Client: This site on a bacterial ribosomal subunit interface protein combines acidic side chains, a partly hydrophobic strand surface, a loop tyrosine and a helix bearing both aromatic and basic groups. How does an antibody Fv cover the nonpolar parts while satisfying the charges?

The target is: MRVSIAARSFKASNKLQDYATTEVQRLKKYFDNIIDCDIILSYQKENKTCEILLTVYGTVLKAKDQKDDFYKSINSTVNKLEQQVKKYKQKMRKR

The starting Fv is: VH: QVQLVQSGAEVKKPGASVKVSCKAFGYTLTNYMMHWVRQAPGQGLEWVGWIHAKYSKINYAQKFQGRVTMTRDTSISTAYMELSRLRSDDTAVYYCARTNERTGGMDIWGQGTMVTVSS VL: DIQMTQSPSSVSASVGDRVTIACRASESVNKYLNWYQQRPGKAPQLLIYAASNLQSGVPSRFSGSGSGTDFTLTINSLQPEDFATYYCQQYKSLPITFGGGTKLEIK

The predicted pose of the binder on its target:
Amino acid sequence: MRVSIAARSFKASNKLQDYATTEVQRLKKYFDNIIDCDIILSYQKENKTCEILLTVYGTVLKAKDQKDDFYKSINSTVNKLEQQVKKYKQKMRKR
Amino acid sequence: QVQLVQSGAEVKKPGASVKVSCKAFGYTLTNYMMHWVRQAPGQGLEWVGWIHAKYSKINYAQKFQGRVTMTRDTSISTAYMELSRLRSDDTAVYYCARTNERTGGMDIWGQGTMVTVSS
Amino acid sequence: DIQMTQSPSSVSASVGDRVTIACRASESVNKYLNWYQQRPGKAPQLLIYAASNLQSGVPSRFSGSGSGTDFTLTINSLQPEDFATYYCQQYKSLPITFGGGTKLEIK
């Protein structure tokens, strides 16, 4: 799984980037054919937004959330993606 | 009936560009990954890249990076592949193909578009 | 890049024969391997997905096996319409890569 992080109009610290990278690795527990994970971090005033595009071979899964803190928004977005990955894997098994 | 219909054959000179279209019938273009795959005469299959029409997620094979552009127009259910700075070894049949998200296989292919680059 | 090596590059066989085609990946692709049939002048068609699953509408004489790096396509009781070139394709990682193909000729 290739991971990329883009910070829009700010410089993400190494600590924040490491946290984001570590958090998305949890998704591999549920599906082992994740191709790309594109993490987009942005903020406006107090709103810290995390958007993640998760590319699997057959489609793209997307989640987005905003909190007052990037660690919270990353965690929340990954939790939303986890549910989508579980549903995607279940659809493949029903095949 | 689900099908992909590609634009007609092209003859180009070296240095020119070509834009191949791929129109989808019987399914929603934005729900699937679209691949572009080429085959030189008498040769095997070579992946050019893919596009997800909804999120515009694109990846190209490294050898085409900088020369290929994949786009789509969802209003007419059509995907495009444009290849620039053509050279004779770009002569091939170019296929579009849809991935089935459950199987991971390219289950629907266009009929192919022959692109001939002659000096 | 994951290189896919097919063998043999061509094979001649008679109607009714059993034919096997091998595909080897340069690193593990788990079960993320597809097989395609391409008849002369036609687009490829999906036969097998995820190493061993038969695509809808494909005759049961086709089967796939393997995981990791070594994969096999088997055609039991070869028919005249099976004259084609066969390709394996990995989808474990980008770039997507195909084997070089195996041309099956009917005697």

Consultant: The structures and binding effects here are all computed, not measured. HC and LC mark the antibody's heavy and light chains, and residues without either label belong to the target. Numbering runs sequentially along each chain, not by an antibody scheme.

Client: If the starting design acquires HC His52 to Leu, HC Asn59 to Asp and LC Tyr32 to Arg, which way does binding move?

Consultant: Downward, the prediction says. HC Leu52 loses the histidine's hydrogen bond to Thr59 and its contact with Val60. HC Asp59 pairs with Arg2, but puts a negative charge beside Asp36, formerly a hydrogen-bond partner. LC Arg32 trades a hydrogen bond to target Asp32 for a salt bridge. The new ion pairs apparently do not cover the losses.

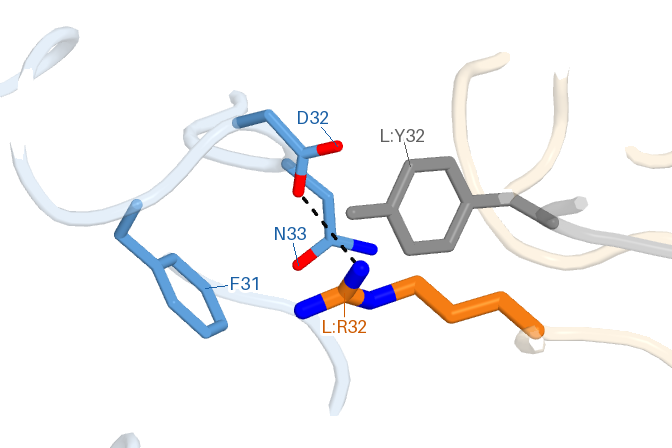
LC Tyr32 to Arg is shown with the old side chain gray, the new one orange, and target Phe31, Asp32 and Asn33 blue. These views use one predicted model apiece and draw its polar contacts as dashes; the description keeps to bonds found in a majority of the models.

Client: Is HC Met33 to Tyr with HC Thr99 to Ser a gain or a loss?

Consultant: A predicted loss. HC Tyr33 reaches beyond Thr59 to Thr55 and Val60, but HC Ser99 gives up most of the threonine's packing against Tyr57 and Gly58. Neighbouring hydrogen bonds to Thr59 and Asp36 also disappear.

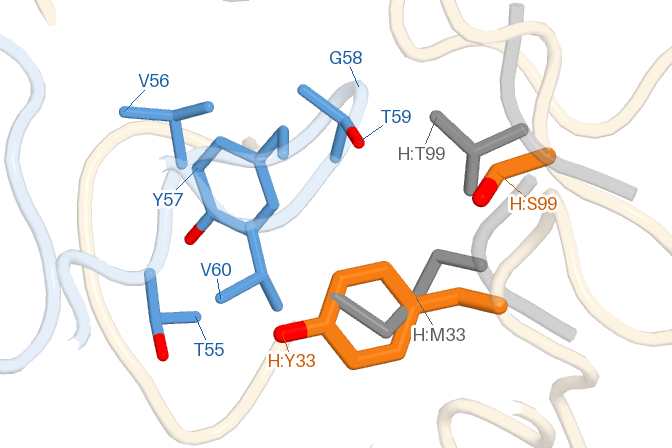
HC Met33 to Tyr and HC Thr99 to Ser are shown beside target Thr55 through Val60.

Client: With HC Asn59 to His, HC Met106 to Trp and LC Ile96 to Met, should the mutant keep, gain or lose binding?

Consultant: It is expected to keep it. HC His59 hydrogen-bonds to Arg2 instead of Asp36, LC Met96 shifts from Tyr57 to Ile35, and HC Trp106 finds no lasting partner. Contacts are mostly exchanged, and the starting sequence remains the working design.

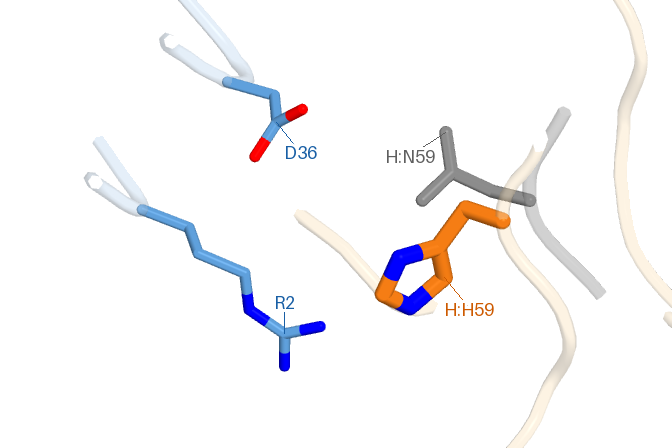
HC Asn59 to His is shown with target Arg2 and Asp36.

Client: Does HC His52 to Ala with HC Arg102 to Phe compromise binding?

Consultant: No, it roughly matches the working design in the prediction. HC Ala52 keeps Val60 but loses Thr59, while HC Phe102 retains the arginine's contact with Lys91 and adds Arg95. A loss and a gain may cancel. The pair is not adopted.

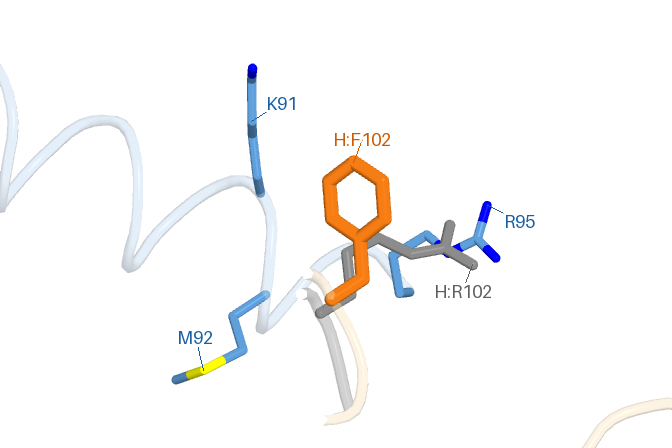
HC Arg102 to Phe is shown with target Lys91, Met92 and Arg95.

Client: How would you categorise HC His35 to Tyr, HC Lys57 to Tyr and LC Tyr32 to Gln together?

Consultant: As sharply reducing predicted affinity. The mutant cannot be placed reliably on the target, so its contacts are unknown. In the working design, HC His35 lies against target Tyr57, HC Lys57 pairs with Asp36 and Asp38, and LC Tyr32 hydrogen-bonds to Asp32. Disturbing all these regions at once may be too much.

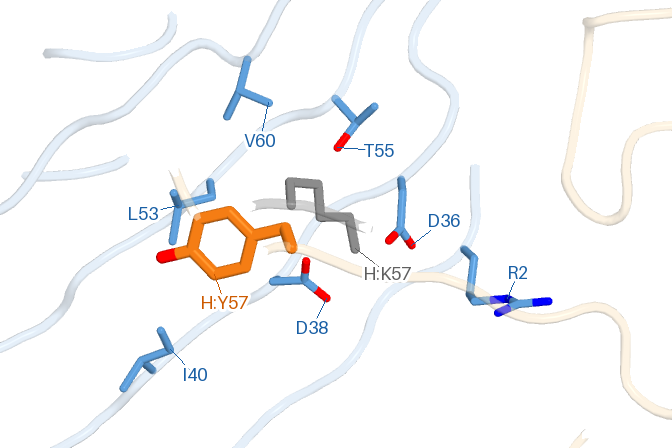
HC Lys57 to Tyr is shown with target residues including Asp36, Asp38 and Val60.

Client: Suppose the working design takes HC Asn100 to His and HC Arg102 to Phe. Where does binding go?

Consultant: Upward, by prediction. In CDR-H3, HC Phe102 covers Tyr88, Lys91 and Met92 on the helix, where arginine meets only Lys91. A ring plausibly suits these largely nonpolar side chains and avoids placing a positive charge near the lysine. HC His100 just brushes Gly58, where asparagine has no stable contact, and HC Glu101 loses its salt bridge to Lys91. Neither mutation is tested alone, and both carry forward.

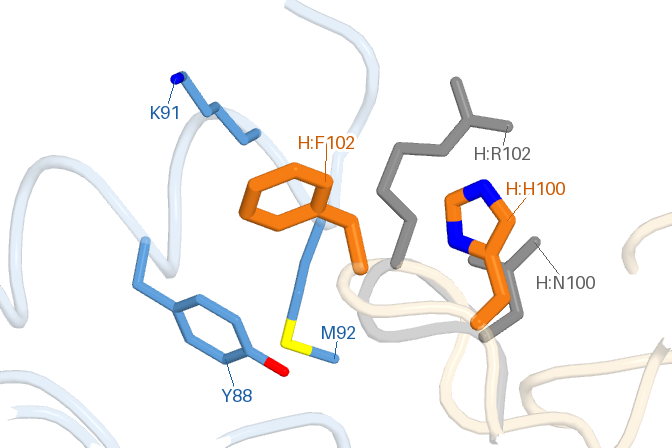
HC Arg102 to Phe and HC Asn100 to His are shown with target Tyr88, Lys91 and Met92.

Client: Is HC Gly105 to Tyr with LC Ile96 to Leu a gain or a loss?

Consultant: Seemingly a loss, as modelled. HC Tyr105 only grazes Tyr57, as glycine does, and LC Leu96 preserves the packing there. HC Phe102 loses Met92, which might mean the added bulk disturbs the loop, but the contacts explain little.

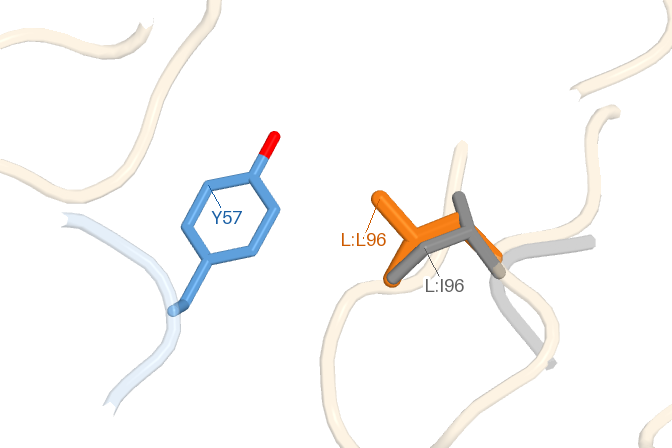
LC Ile96 to Leu is shown with target Tyr57.

Client: What is expected from HC Glu101 to Ile with HC Phe102 to Tyr?

Consultant: A gain in predicted binding, so both join the working design. The contacts do not explain it: HC Ile101 keeps Thr59 and the backbone hydrogen bond to Tyr88, and HC Tyr102 covers the same helix residues. Possibly it helps to remove a carboxylate that no longer has a salt bridge.

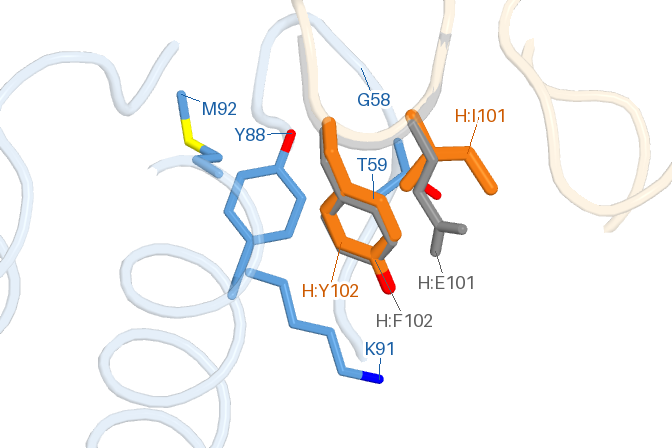
HC Phe102 to Tyr and HC Glu101 to Ile are shown with target Thr59, Tyr88, Lys91 and Met92.

Client: Does HC Tyr102 to Phe with LC Lys92 to Ser compromise binding?

Consultant: Yes, it is predicted to. HC Phe102 holds Tyr88 and Lys91 but slips off Met92, and LC Ser92 loses the backbone hydrogen bond to Asn33. Either change could be responsible.

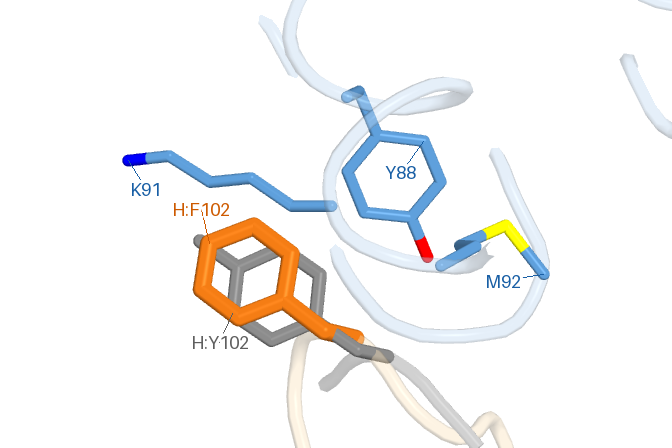
HC Tyr102 to Phe is shown with target Tyr88, Lys91 and Met92.

Client: Which category fits HC Met33 to Phe with HC Gly104 to Gln?

Consultant: Affinity-neutral, as computed. Where glycine scarcely reaches Tyr57, HC Gln104 rests against it and Met92, and hydrogen-bonds to Tyr88. HC Phe33 adds Thr55 and Val60, but HC His52 loses its hydrogen bond to Thr59. That also happens with HC Tyr33, so a ring here may crowd its neighbour. The working design stands.

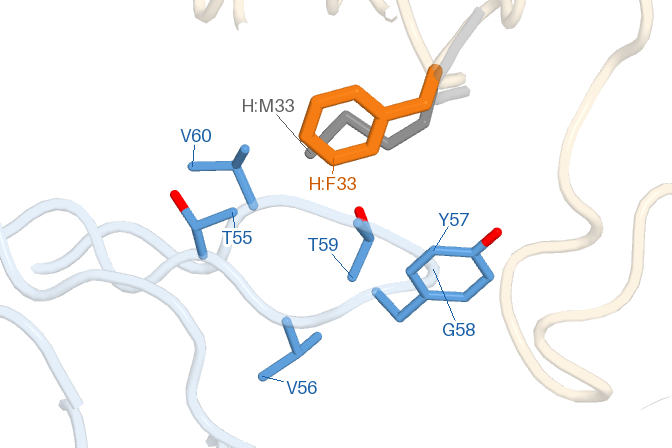
HC Met33 to Phe is shown beside target Thr55 through Val60.

Client: If HC Gly104 to Gln comes with LC Lys92 to Ser, which way does binding move?

Consultant: Probably nowhere; the prediction stays flat. HC Gln104 again engages Tyr57 and Tyr88. LC Ser92 gives up the bond to Asn33, while the backbones of LC Ser93 and LC Leu94 hydrogen-bond to Tyr57. However, HC His35 and HC Thr99 release that tyrosine, so the grip seems merely rearranged. The working design is unchanged.

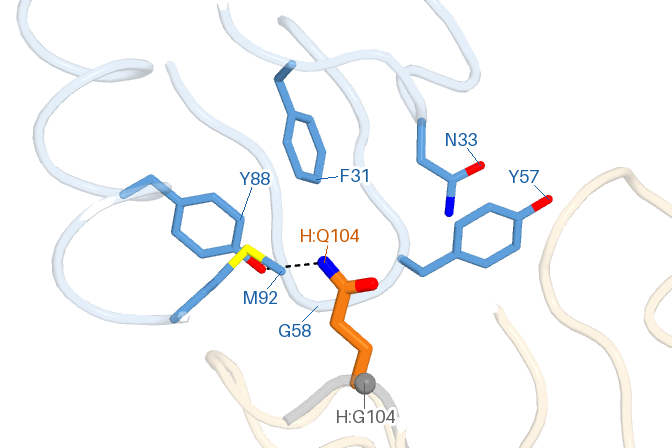
HC Gly104 to Gln is shown with target residues including Tyr57, Tyr88 and Met92.

Client: And HC Gly104 to Gln, HC Gly105 to Ala and LC Lys92 to Ser: gain or loss?

Consultant: A computed gain, and all three carry forward. HC Gln104 now lies against Tyr57 and Gly58, HC Ile101 adds packing with Tyr88, and LC Ser92 again lets go of its bond to Asn33. Only HC Ala105 distinguishes this mutant from the previous one, so it earns the credit in this background. It has no persistent target contact, which suggests an indirect effect, perhaps restricting the loop's flexibility.

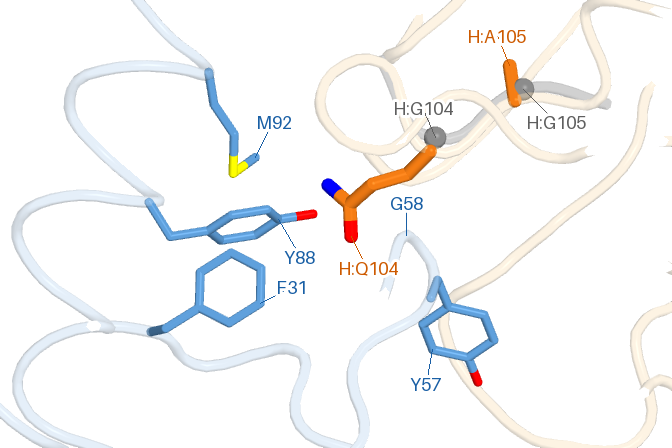
HC Gly104 to Gln and HC Gly105 to Ala are shown with target residues including Tyr57, Gly58 and Tyr88.

Client: Would HC Lys57 to Ser, LC Tyr32 to Arg and LC Ser93 to Gly keep, gain or lose binding?

Consultant: That mutant is expected to lose binding. HC Ser57 hydrogen-bonds to Thr55 but forfeits the salt bridges to Asp36 and Asp38. LC Arg32 pairs with Asp32, while LC Asn30 loses its hydrogen bond there. LC Gly93 keeps the backbone bond to Tyr57. The abandoned aspartates are a plausible cause, though not an isolated one.

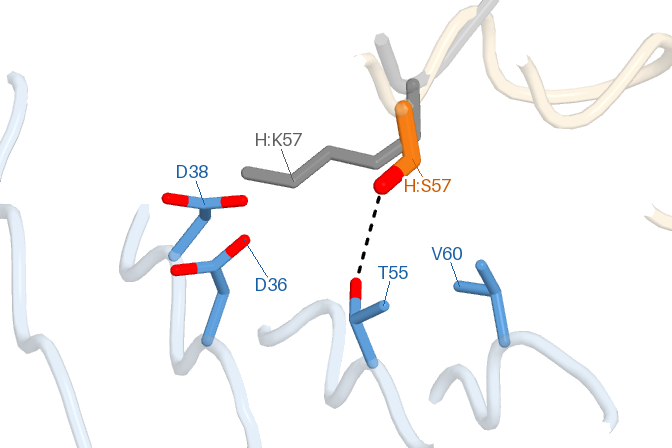
HC Lys57 to Ser is shown with target Asp36, Asp38, Thr55 and Val60.

Client: Do HC Tyr102 to Gly, HC Thr103 to Ala and LC Tyr91 to Pro compromise binding?

Consultant: Yes, severely, in the prediction. HC Tyr102 spans Tyr88, Lys91, Met92 and Arg95 in the working design, and glycine leaves that surface almost bare. HC Ala103 loses only a faint contact with Arg95, and LC Pro91 retains the contacts with Asn33 and Tyr57. The missing HC ring is the likeliest explanation, although proline could also strain its loop.

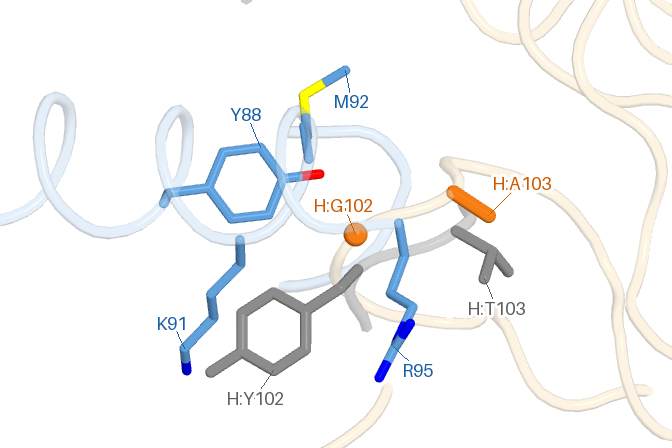
HC Tyr102 to Gly and HC Thr103 to Ala are shown with target Tyr88, Lys91, Met92 and Arg95.

Client: How do you categorise HC Lys57 to Ile with LC Leu94 to Tyr?

Consultant: Affinity-reducing, as modelled. HC Ile57 meets Leu53 and Val60 but cannot pair with the aspartates. LC Tyr94 still touches Ile35 and Tyr57 but loses the backbone hydrogen bond, and HC Trp50 parts from both residues, perhaps displaced by the larger ring.

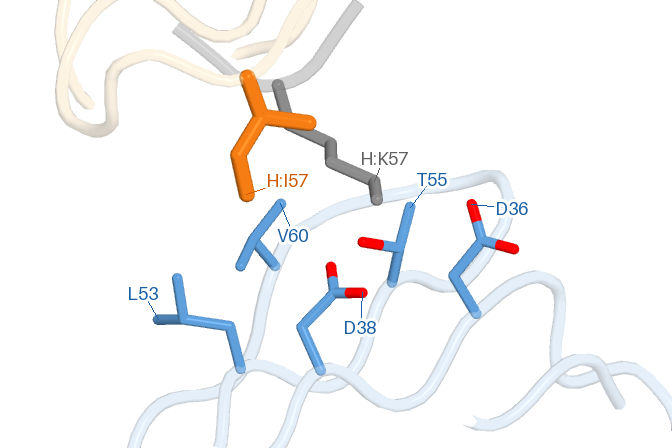
HC Lys57 to Ile is shown with target Asp36, Asp38, Leu53 and Val60.

Client: With HC Lys57 to Arg, HC Tyr102 to Ser and LC Tyr49 to Glu, where does binding go?

Consultant: Steeply downward, by prediction. HC Arg57 keeps the salt bridge to Asp38 but not Asp36, and HC Ser102 only skims the surface that tyrosine covers. LC Glu49, in the framework, turns a marginal contact with Arg95 into a salt bridge without rescuing the mutant. Again, a large drop accompanies a small residue at HC position 102.

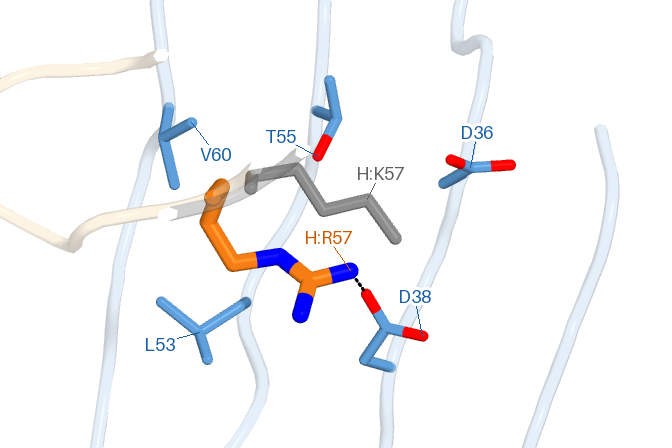
HC Lys57 to Arg is shown with target Asp36, Asp38, Thr55 and Val60.

Client: Which design is best overall?

Consultant: The one carrying HC Asn100 to His, HC Glu101 to Ile, HC Arg102 to Tyr, HC Gly104 to Gln, HC Gly105 to Ala and LC Lys92 to Ser. Its predicted binding is far better than the starting design's, and its interface is modelled with confidence.

Its sequence is: VH: QVQLVQSGAEVKKPGASVKVSCKAFGYTLTNYMMHWVRQAPGQGLEWVGWIHAKYSKINYAQKFQGRVTMTRDTSISTAYMELSRLRSDDTAVYYCARTHIYTQAMDIWGQGTMVTVSS VL: DIQMTQSPSSVSASVGDRVTIACRASESVNKYLNWYQQRPGKAPQLLIYAASNLQSGVPSRFSGSGSGTDFTLTINSLQPEDFATYYCQQYSSLPITFGGGTKLEIK

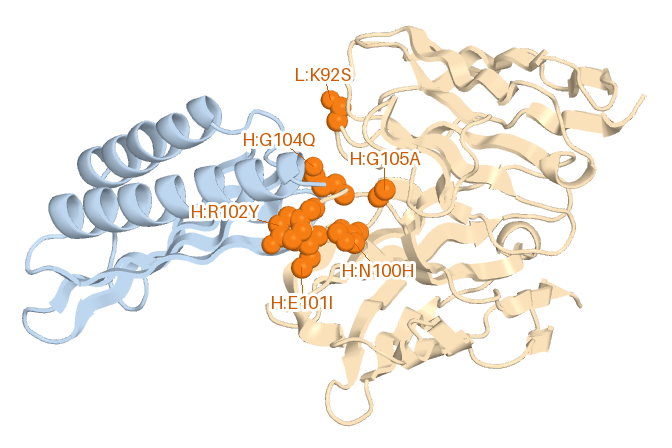
The whole final complex is shown with the target pale blue, the binder pale orange and side chains that differ from the start as orange spheres.

Client: What does this target want from a binder?

Consultant: The predictions favor an aromatic ring at HC position 102, tyrosine in the best design, across Tyr88, Lys91, Met92 and Arg95. Around it they favor nonpolar HC Ile101 against Thr59 and Tyr88, HC Gln104 against Tyr57 and Gly58, and small HC Ala105. On the strands, they favor HC Lys57 pairing with both Asp36 and Asp38. The best design also surrounds target Tyr57 with HC Trp50, LC Tyr91, LC Leu94 and LC Ile96, and keeps LC Tyr32 hydrogen-bonded to Asp32.

They disfavor small residues at HC position 102, replacing HC Lys57 or LC Tyr32, and counting on new salt bridges to repay lost packing. An acid beside Asp36 and bulk at HC position 105 also appear in poorer mutants. Because the mutations come in groups, most of these preferences remain inferences.